We begin with an antibody Fv set against the helices of its target, the cellobiose-specific IIA component of a PTS system from Breznakia.

Target: MNEEIVEQAMTIILHAGNAKATVIEAMNAFVENNDVEMVKNKIDEAGKELGKAHEIQTSLLFDEMQGKDSKVGILMVHAQDHFMNAITIRDLANIMIQMAERKQ

Starting design: VH: QVQLVQSGAEVRKPGASVTVSCKTSGYTSDVGTDVWVRQAPGQGLEWMGVIFDLTGKAYFAQKFKGRVTLTRDTSTSTVFMELSSLRSDDTAIYYCARTVFIFNVGFLRPVVQFWGQGTLVTVSS VL: DIVMTQSPLSLPVTPGEAASISCRSSQSLLDFDGNVYLDWYLQKPGQSPQLLIYLETNRATGVPHRFSGSGSGTEFTLKISRVEAEDVGVYYCMQSLAMPTFGQGTKVEIK

The predicted pose of the binder on its target:
Amino acid sequence: MNEEIVEQAMTIILHAGNAKATVIEAMNAFVENNDVEMVKNKIDEAGKELGKAHEIQTSLLFDEMQGKDSKVGILMVHAQDHFMNAITIRDLANIMIQMAERKQ
Amino acid sequence: QVQLVQSGAEVRKPGASVTVSCKTSGYTSDVGTDVWVRQAPGQGLEWMGVIFDLTGKAYFAQKFKGRVTLTRDTSTSTVFMELSSLRSDDTAIYYCARTVFIFNVGFLRPVVQFWGQGTLVTVSS
Amino acid sequence: DIVMTQSPLSLPVTPGEAASISCRSSQSLLDFDGNVYLDWYLQKPGQSPQLLIYLETNRATGVPHRFSGSGSGTEFTLKISRVEAEDVGVYYCMQSLAMPTFGQGTKVEIK
């Protein structure tokens, strides 16, 4: 496996994992403290982490555009799974907070 | 919010080089891409290249490979575009622009949302 | 490179009327992720370009609803339902499926 591709996949997994963990921990705390502002801040923090993963993914697309033939291995597929899961978790948390704000 | 401020107009002779700077201010994620686009007088927009924050990689349209260099000074949030071996048809307004991750969705390619004011480079024969 | 062809290149309009700008790509801009990588920009006189529409149909933040995008994989349309004086300028389509390329531009001006 190309050493650069492995490094890129692991970097995506790292940033996606950090984003997911940030949101899940915030939502767990929210269940106990009902602090909407804290969750909004953590969602923003997760967005920055996802931005880092997205940059790596986008640079891979540009590599392909310039003729770099990279074989996609199972590790990169796994990295994409982490990325999409983290996005989904953040999006759901946003919806849940909006629902909580409307309870009055 | 995000503002891109470019260096001032430049005049050069054919065969010379020019450097245009682009400083980003305002709060955003520290990661993203800086895109360079030019526009010759009375002509349309022409995409030149892009530089990525995290990887530091730069990519160029085929027309500009070998003549354009993109570098980034992270301490000043400034990107530098150098165009070498200037010709009279390089006379144009050069724009820097910055992409955004509007939805942070999977394979979505970056969308160019913030633009600098443009820098006129005149190459006189 | 993917060639982007706009028509018309010049579009004189009367305020209050609808306007339509076409853009055609040399190959499909639909990717397997379901997105169509076609953006629209407006460059008002003396200004930098500004994003109007991204991914074929999505209005950028602050863009009035009178702007709408549509299309297929190779044929795209930007519509302005009721042209206002502030809408004058040059409209560009751009593809980002491959190394980005712009159309030639469509100059919209008041008649």
């Amino acid at each position: 496996m190309n050493e650069e591709i492995v490094e890129q996949a692991m970097t995506i997994i790292l940033h996606a994992g950090n984003a997911k963990a940030t949101v899940i921990e915030a939502m767990n705390a929210f269940v106990e403290n009902n602090d909407v502002e804290m969750v909004k801040n953590k969602i923003d923090e997760a967005g920055k982490e996802l931005g880092k993963a997205h940059e790596i993914q986008t640079s891979l697309l540009f590599d392909e555009m310039q003729g770099k033939d990279s074989k996609v291995g199972i590790l990169m597929v796994h990295a994409q799974d982490h990325f999409m899961n983290a996005i989904t978790i953040r999006d759901l948390a946003n919806i849940m907070i909006q629902m909580a704000e409307r309870k009055q | 919010q995000v503002q891109l401020v470019q260096s001032g107009a430049e005049v050069r002779k054919p065969g010379a080089s020019v450097t245009v700077s682009c400083k980003t201010s305002g709060y955003t994620s520290d990661v993203g891409t800086d895109v360079w686009v030019r526009q010759a007088p009375g002509q349309g927009l022409e995409w030149m290249g892009v530089i990525f924050d995290l990887t530091g990689k730069a990519y160029f349209a085929q027309k500009f490979k070998g003549r354009v260099t993109l570098t980034r000074d992270t301490s000043t949030s400034t990107v530098f575009m150098e165009l070498s071996s200037l010709r009279s048809d390089d006379t144009a307004i050069y724009y820097c622009a910055r992409t955004v991750f509007i939805f942070n969705v999977g394979f979505l390619r970056p969308v160019v949302q913030f633009w600098g004011q443009g820098t006129l480079v005149t190459v006189s024969s | 490179d993917i060639v982007m062809t706009q028509s018309p290149l010049s579009l004189p309009v009367t305020p209050g009327e609808a306007a339509s700008i076409s853009c055609r790509s040399s190959q499909s801009l639909l990717d397997f992720d379901g997105n169509v990588y076609l953006d629209w920009y407006l460059q008002k006189p003396g200004q930098s370009p500004q994003l109007l529409i991204y991914l074929e149909t999505n209005r950028a933040t602050g863009v009035p609803h009178r702007f709408s995008g549509s299309g297929s994989g190779t044929e795209f349309t930007l519509k302005i339902s009721r042209v206002e004086a502030e809408d004058v300028g040059v409209y560009y389509c751009m593809q980002s499926l491959a190394m980005p390329t712009f159309g030639q531009g469509t100059k919209v001006e008041i008649k």

Binder residues carry HC or LC, for heavy or light chain, and are numbered sequentially along each chain. Unlabelled residues are the target's. All structures and binding outcomes here come from computation, and none is a measurement.

The heavy chain makes most of the contact. CDR-H2 lies along the target from K52 to Q66, hydrogen bonding to E55 through its backbone, while CDR-H3 reaches H54, Q57 and T58. HC W47, HC V50, HC F52 and LC M99 gather around F62. Each trial edits the template, our best design so far.

## Trial 1

We try HC L54->M + LC M99->L. The HC leucine lies against K52, E55 and I56, and the LC methionine against F62 and M65. The predicted effect is neutral, so the template stays. Only the I56 contact goes, suggesting that these similar hydrophobic side chains do much the same job.

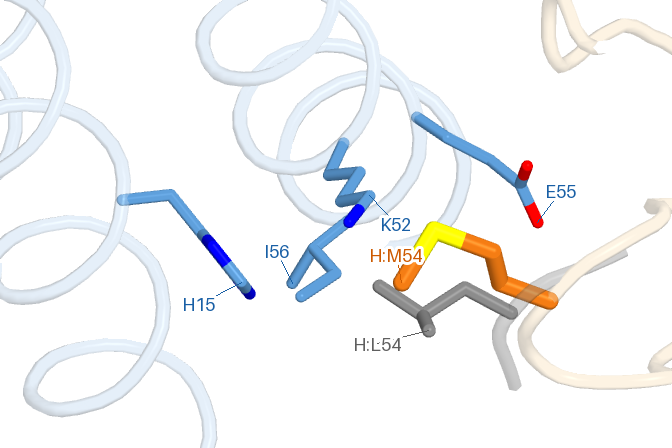
HC L54->M beside H15, K52, E55 and I56, with the old side chain gray, the new one orange and target residues blue. In every panel, a dashed line is a polar contact in that particular model; the discussion ignores those that don't recur across predictions.

## Trial 2

Next is HC D53->L + HC T55->V. The aspartate's backbone bonds to E55, with the two negative charges close together, and the threonine grazes E55, I56 and S59. The pair is predicted to stabilize the complex and becomes the template. Both new residues make backbone bonds to E55, and the valine rests on I56. Relieved repulsion and added hydrophobic contact could each contribute.

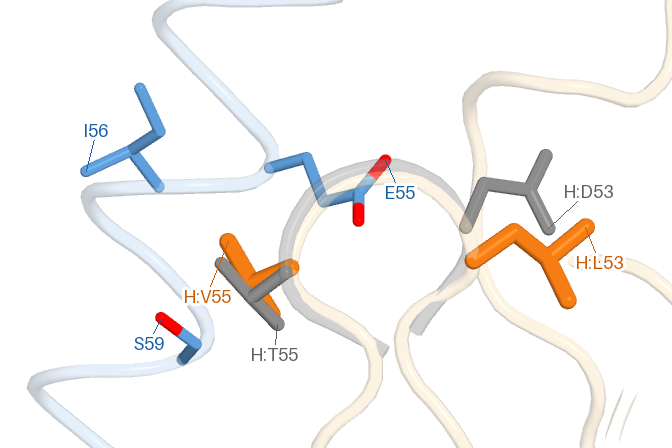
HC D53->L and HC T55->V near E55, I56 and S59.

## Trial 3

Now consider HC L53->Y + HC F101->M. The leucine bonds to E55 through its backbone, and the phenylalanine contacts H54, F83 and I87. The predicted effect is negative, and we drop both. The tyrosine keeps the bond, but the methionine retains only H54 and the binder shifts. Losing the ring's hydrophobic contacts is one plausible cause.

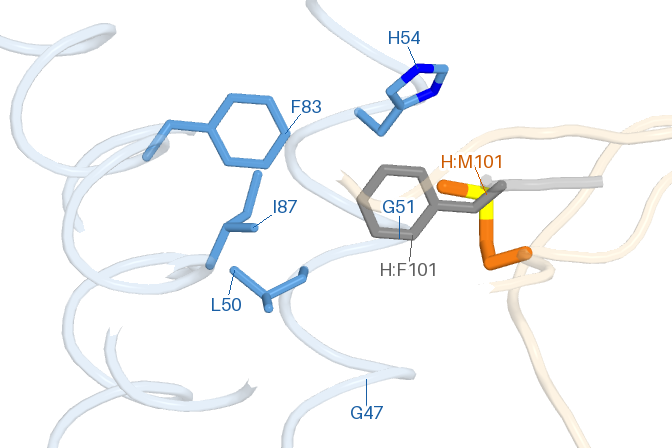
HC F101->M among L50, H54, F83 and I87.

## Trial 4

In HC K57->Y + HC R109->M, the lysine starts with salt bridges to E4 and D63, though it also sits near the positive K68. The arginine leans on L61. These edits are predicted to destabilize the complex severely and are discarded. No reliable binding arrangement emerges, so blaming the lost charge pairing remains a guess.

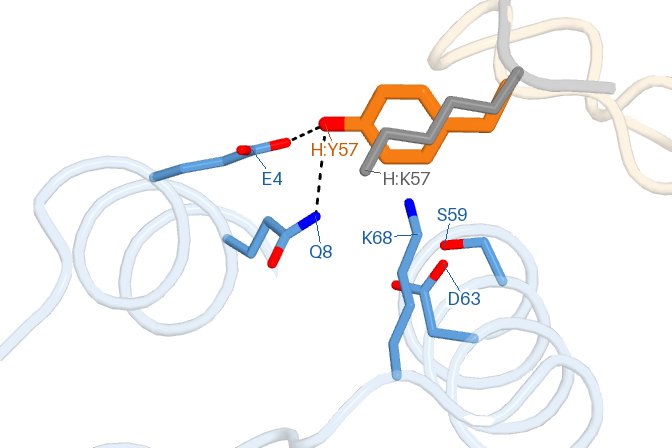
HC K57->Y with E4, D63 and K68.

## Trial 5

HC L54->F replaces a leucine that touches K52 and E55 and bonds to E55 through its backbone. The predicted effect is positive, giving a new template. The phenylalanine keeps those contacts and also reaches H15, while HC Y59 settles against S59. A broad, flat ring probably covers this patch more fully.

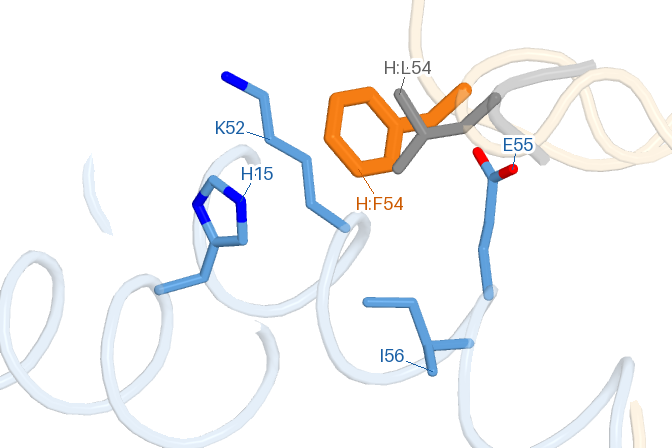
HC L54->F beside H15, K52, E55 and I56.

## Trial 6

We turn to HC G32->S + HC N104->L. The glycine's backbone bonds to E55, and the asparagine just brushes D91. The pair is predicted to destabilize the complex, so the template stands. The serine loses the bond, the leucine gains nothing, and HC P110 leaves T58. Glycine may permit a backbone shape that serine disfavors.

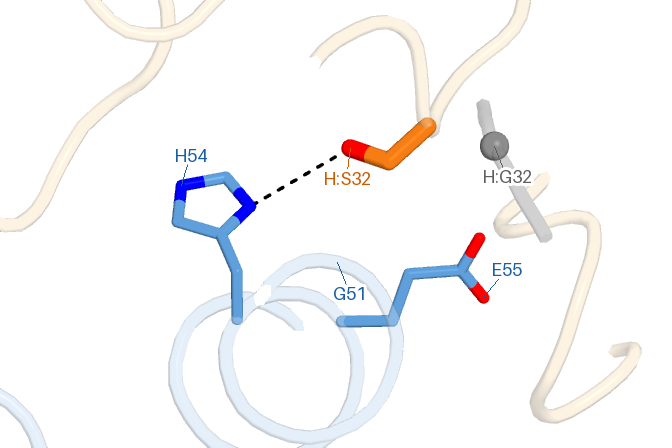
HC G32->S near G51, H54 and E55.

## Trial 7

HC F54->Y adds a hydroxyl to the ring lying against H15, K52 and E55. Predicted stability is essentially unchanged, and phenylalanine stays. The tyrosine preserves the contacts and hydrogen bonds to H15. That bond may only repay the cost of taking the hydroxyl out of water.

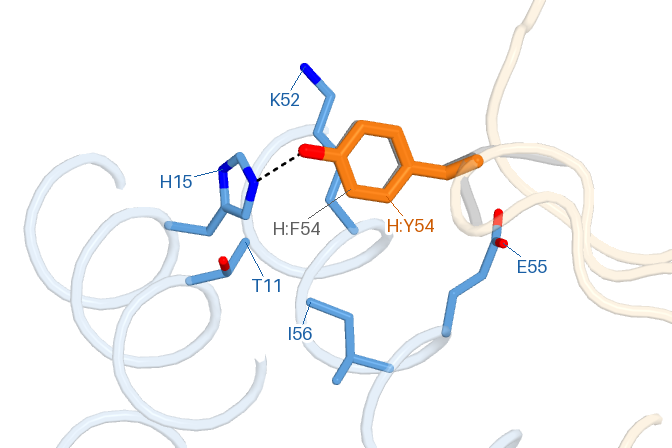
HC F54->Y with H15, K52, E55 and I56.

## Trial 8

Next comes HC G32->E + HC Y59->R. The glycine bonds to E55. The tyrosine touches S59, F62, D63 and Q66, hydrogen bonding to D63 and the S59 backbone. The predicted effect is strongly negative, and neither edit is kept. The model cannot place this binder with confidence. An acid beside E55 and the loss of a well-connected ring are both suspects.

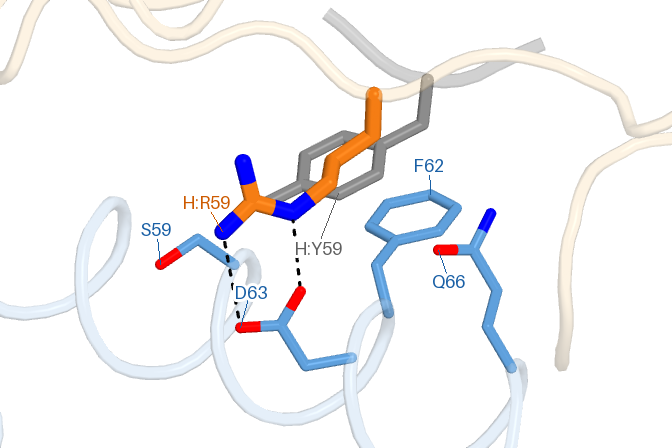
HC Y59->R beside S59, F62, D63 and Q66.

## Trial 9

With HC D30->T + HC F54->I, we replace an aspartate that skims E55 and the ring that meets H15, K52 and E55. This is predicted to destabilize the complex, and we keep the template. The threonine finds no steady partner, the isoleucine misses H15, and HC V55 loses packing against E55. That fits a preference for a ring at HC 54, although the edits are not separated.

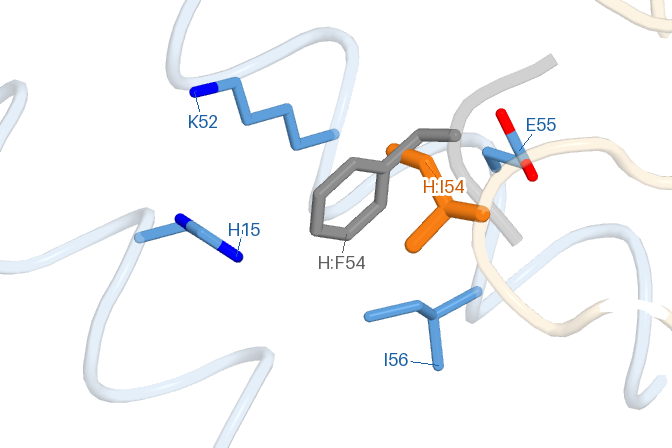
HC F54->I near H15, K52, E55 and I56.

## Trial 10

HC L108->T changes a leucine that contacts Q57 and L61 and makes a backbone bond to T58. The predicted effect is negligible, so leucine remains. The threonine only brushes H54, Q57 and T58. Apparently the leucine's contacts contribute little in this template.

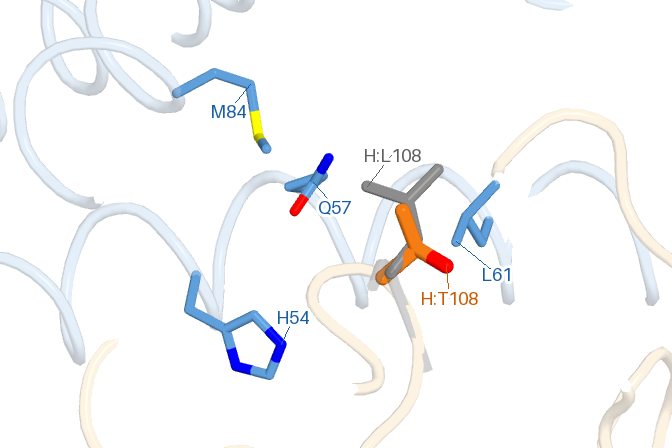
HC L108->T with H54, Q57, L61 and M84.

## Trial 11

HC G32->F + HC Y59->N revisits the glycine bonded to E55 and the tyrosine spanning S59, F62, D63 and Q66. The pair is predicted to destabilize the complex greatly and is set aside. There is no dependable structure to inspect. Crowding at HC 32, lost contacts at HC 59, or both could be responsible.

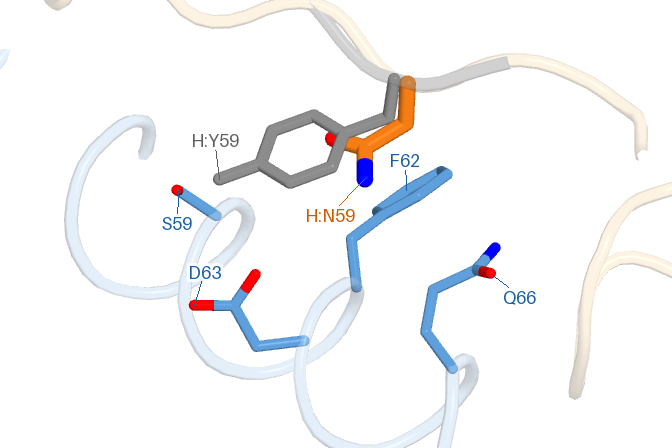
HC Y59->N beside S59, F62, D63 and Q66.

## Trial 12

Now we try HC F52->L + HC F107->G. The first ring covers E55, T58, S59 and F62, while the second hardly meets H54. Together the edits are predicted to stabilize the complex, and both enter the template. The leucine keeps T58 and S59, and the glycine lies loosely near M84, I87 and D91. Elsewhere, HC F103 gains G47, HC L108 gains L50 and H54, and HC K57 is no longer close to K68. Less bulk may let CDR-H3 settle differently, though neither edit can take sole credit.

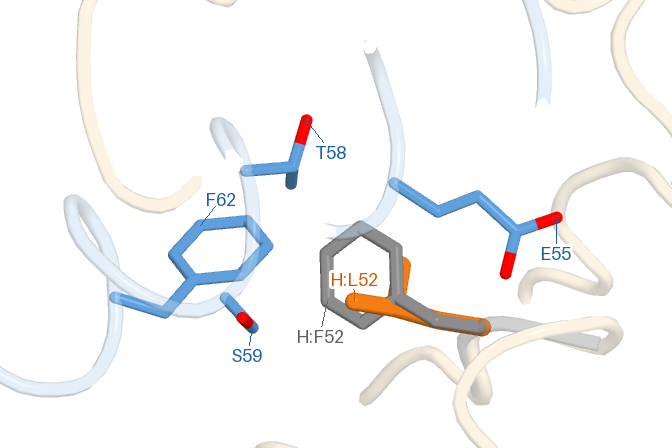
HC F52->L with E55, T58, S59 and F62.

## Trial 13

In HC L108->P + LC M99->G, the leucine starts against L50, H54 and I87, and the methionine against F62. The predicted effect is negative, leaving the template in place. The proline holds only I87, and the glycine scarcely reaches F62 or M65. Thinner hydrophobic contact at either site could explain it.

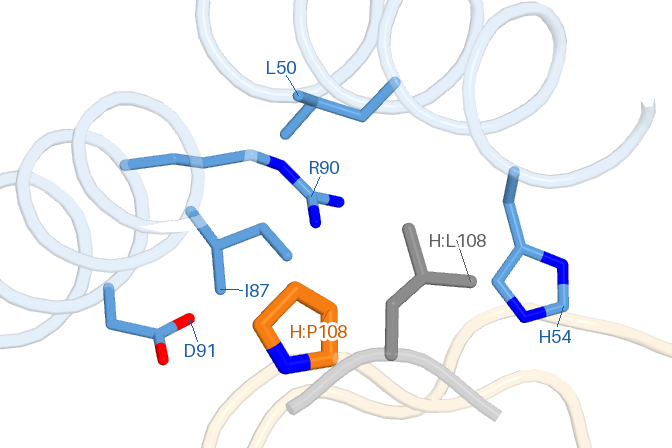
HC L108->P near L50, H54, I87 and D91.

## Trial 14

Consider HC F54->L + HC L108->I. The ring now touches K52 and E55, and the leucine L50, H54 and I87. The pair is predicted to destabilize the complex and is not carried forward. Both replacements keep those contacts, and the isoleucine adds F83, but HC V55 loses its packing against E55 and I56. The ring may help seat its neighbor.

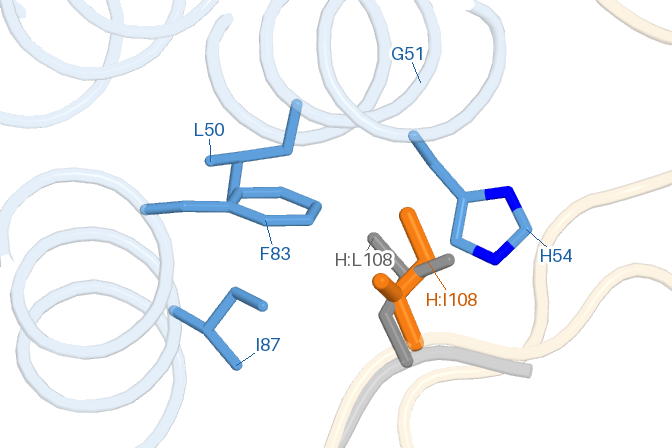
HC L108->I among L50, H54, F83 and I87.

## Trial 15

HC L52->Y + HC G106->V replaces a leucine resting on T58 and S59 and a glycine in faint contact with M84. The predicted effect is sharply negative, and the template is retained. The binder's placement becomes too uncertain to read. Added bulk at either position may disturb the loops.

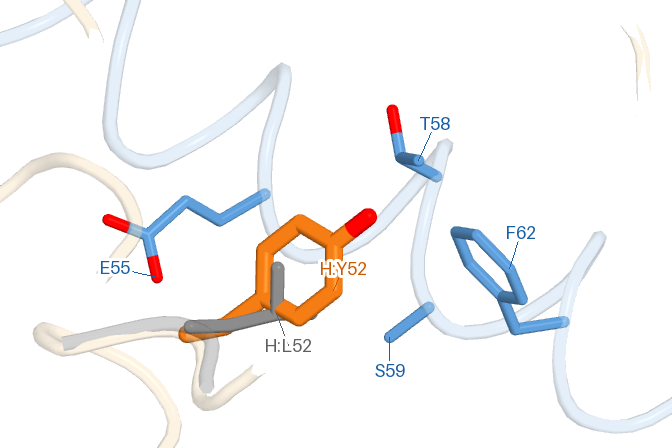
HC L52->Y beside E55, T58, S59 and F62.

## The resulting design

The best design comes from trial 12 and carries HC F52->L + HC D53->L + HC L54->F + HC T55->V + HC F107->G. It is predicted to form a much more stable complex than the starting design, with moderate confidence in the modelled interface.

Final design: VH: QVQLVQSGAEVRKPGASVTVSCKTSGYTSDVGTDVWVRQAPGQGLEWMGVILLFVGKAYFAQKFKGRVTLTRDTSTSTVFMELSSLRSDDTAIYYCARTVFIFNVGGLRPVVQFWGQGTLVTVSS VL: DIVMTQSPLSLPVTPGEAASISCRSSQSLLDFDGNVYLDWYLQKPGQSPQLLIYLETNRATGVPHRFSGSGSGTEFTLKISRVEAEDVGVYYCMQSLAMPTFGQGTKVEIK

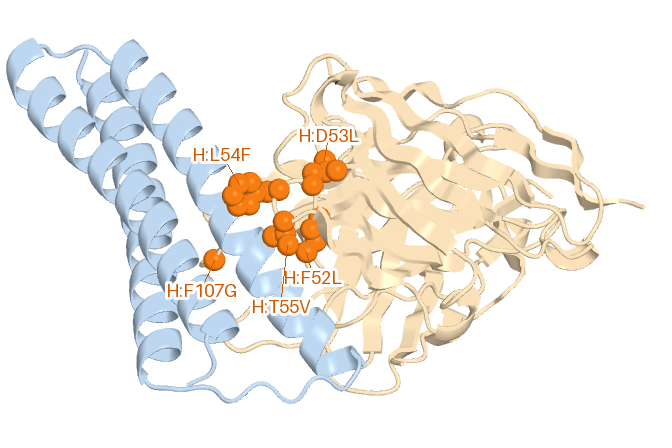
The final complex, with the target pale blue, the binder pale orange and side chains that differ from the start as orange spheres.

## What this target wants

The predictions favor backbone hydrogen bonds to E55 from HC G32 and HC 53 through 55, with uncharged, hydrophobic side chains along that CDR-H2 stretch. The clearest preference is an aromatic ring at HC 54, against K52 and E55, where phenylalanine and tyrosine fare alike.

Further along the helix, the favored design pairs the positive HC K57 and the hydroxyl of HC Y59 with D63, and covers F62 with HC Y59, HC V50 and LC M99. In CDR-H3, hydrophobic HC F101 and HC L108 lie around H54, HC F103 meets G47 and R90, and polar HC N104 bonds to R90, D91 and N94. Leucine at HC 52 and glycine at HC 107 are favored together.

The predictions argue against acids near E55, larger residues at the HC G32 and HC G106 glycines, and giving up HC K57, HC Y59 or HC F101. Those cautions all rest on paired edits, so each individual position's share remains uncertain.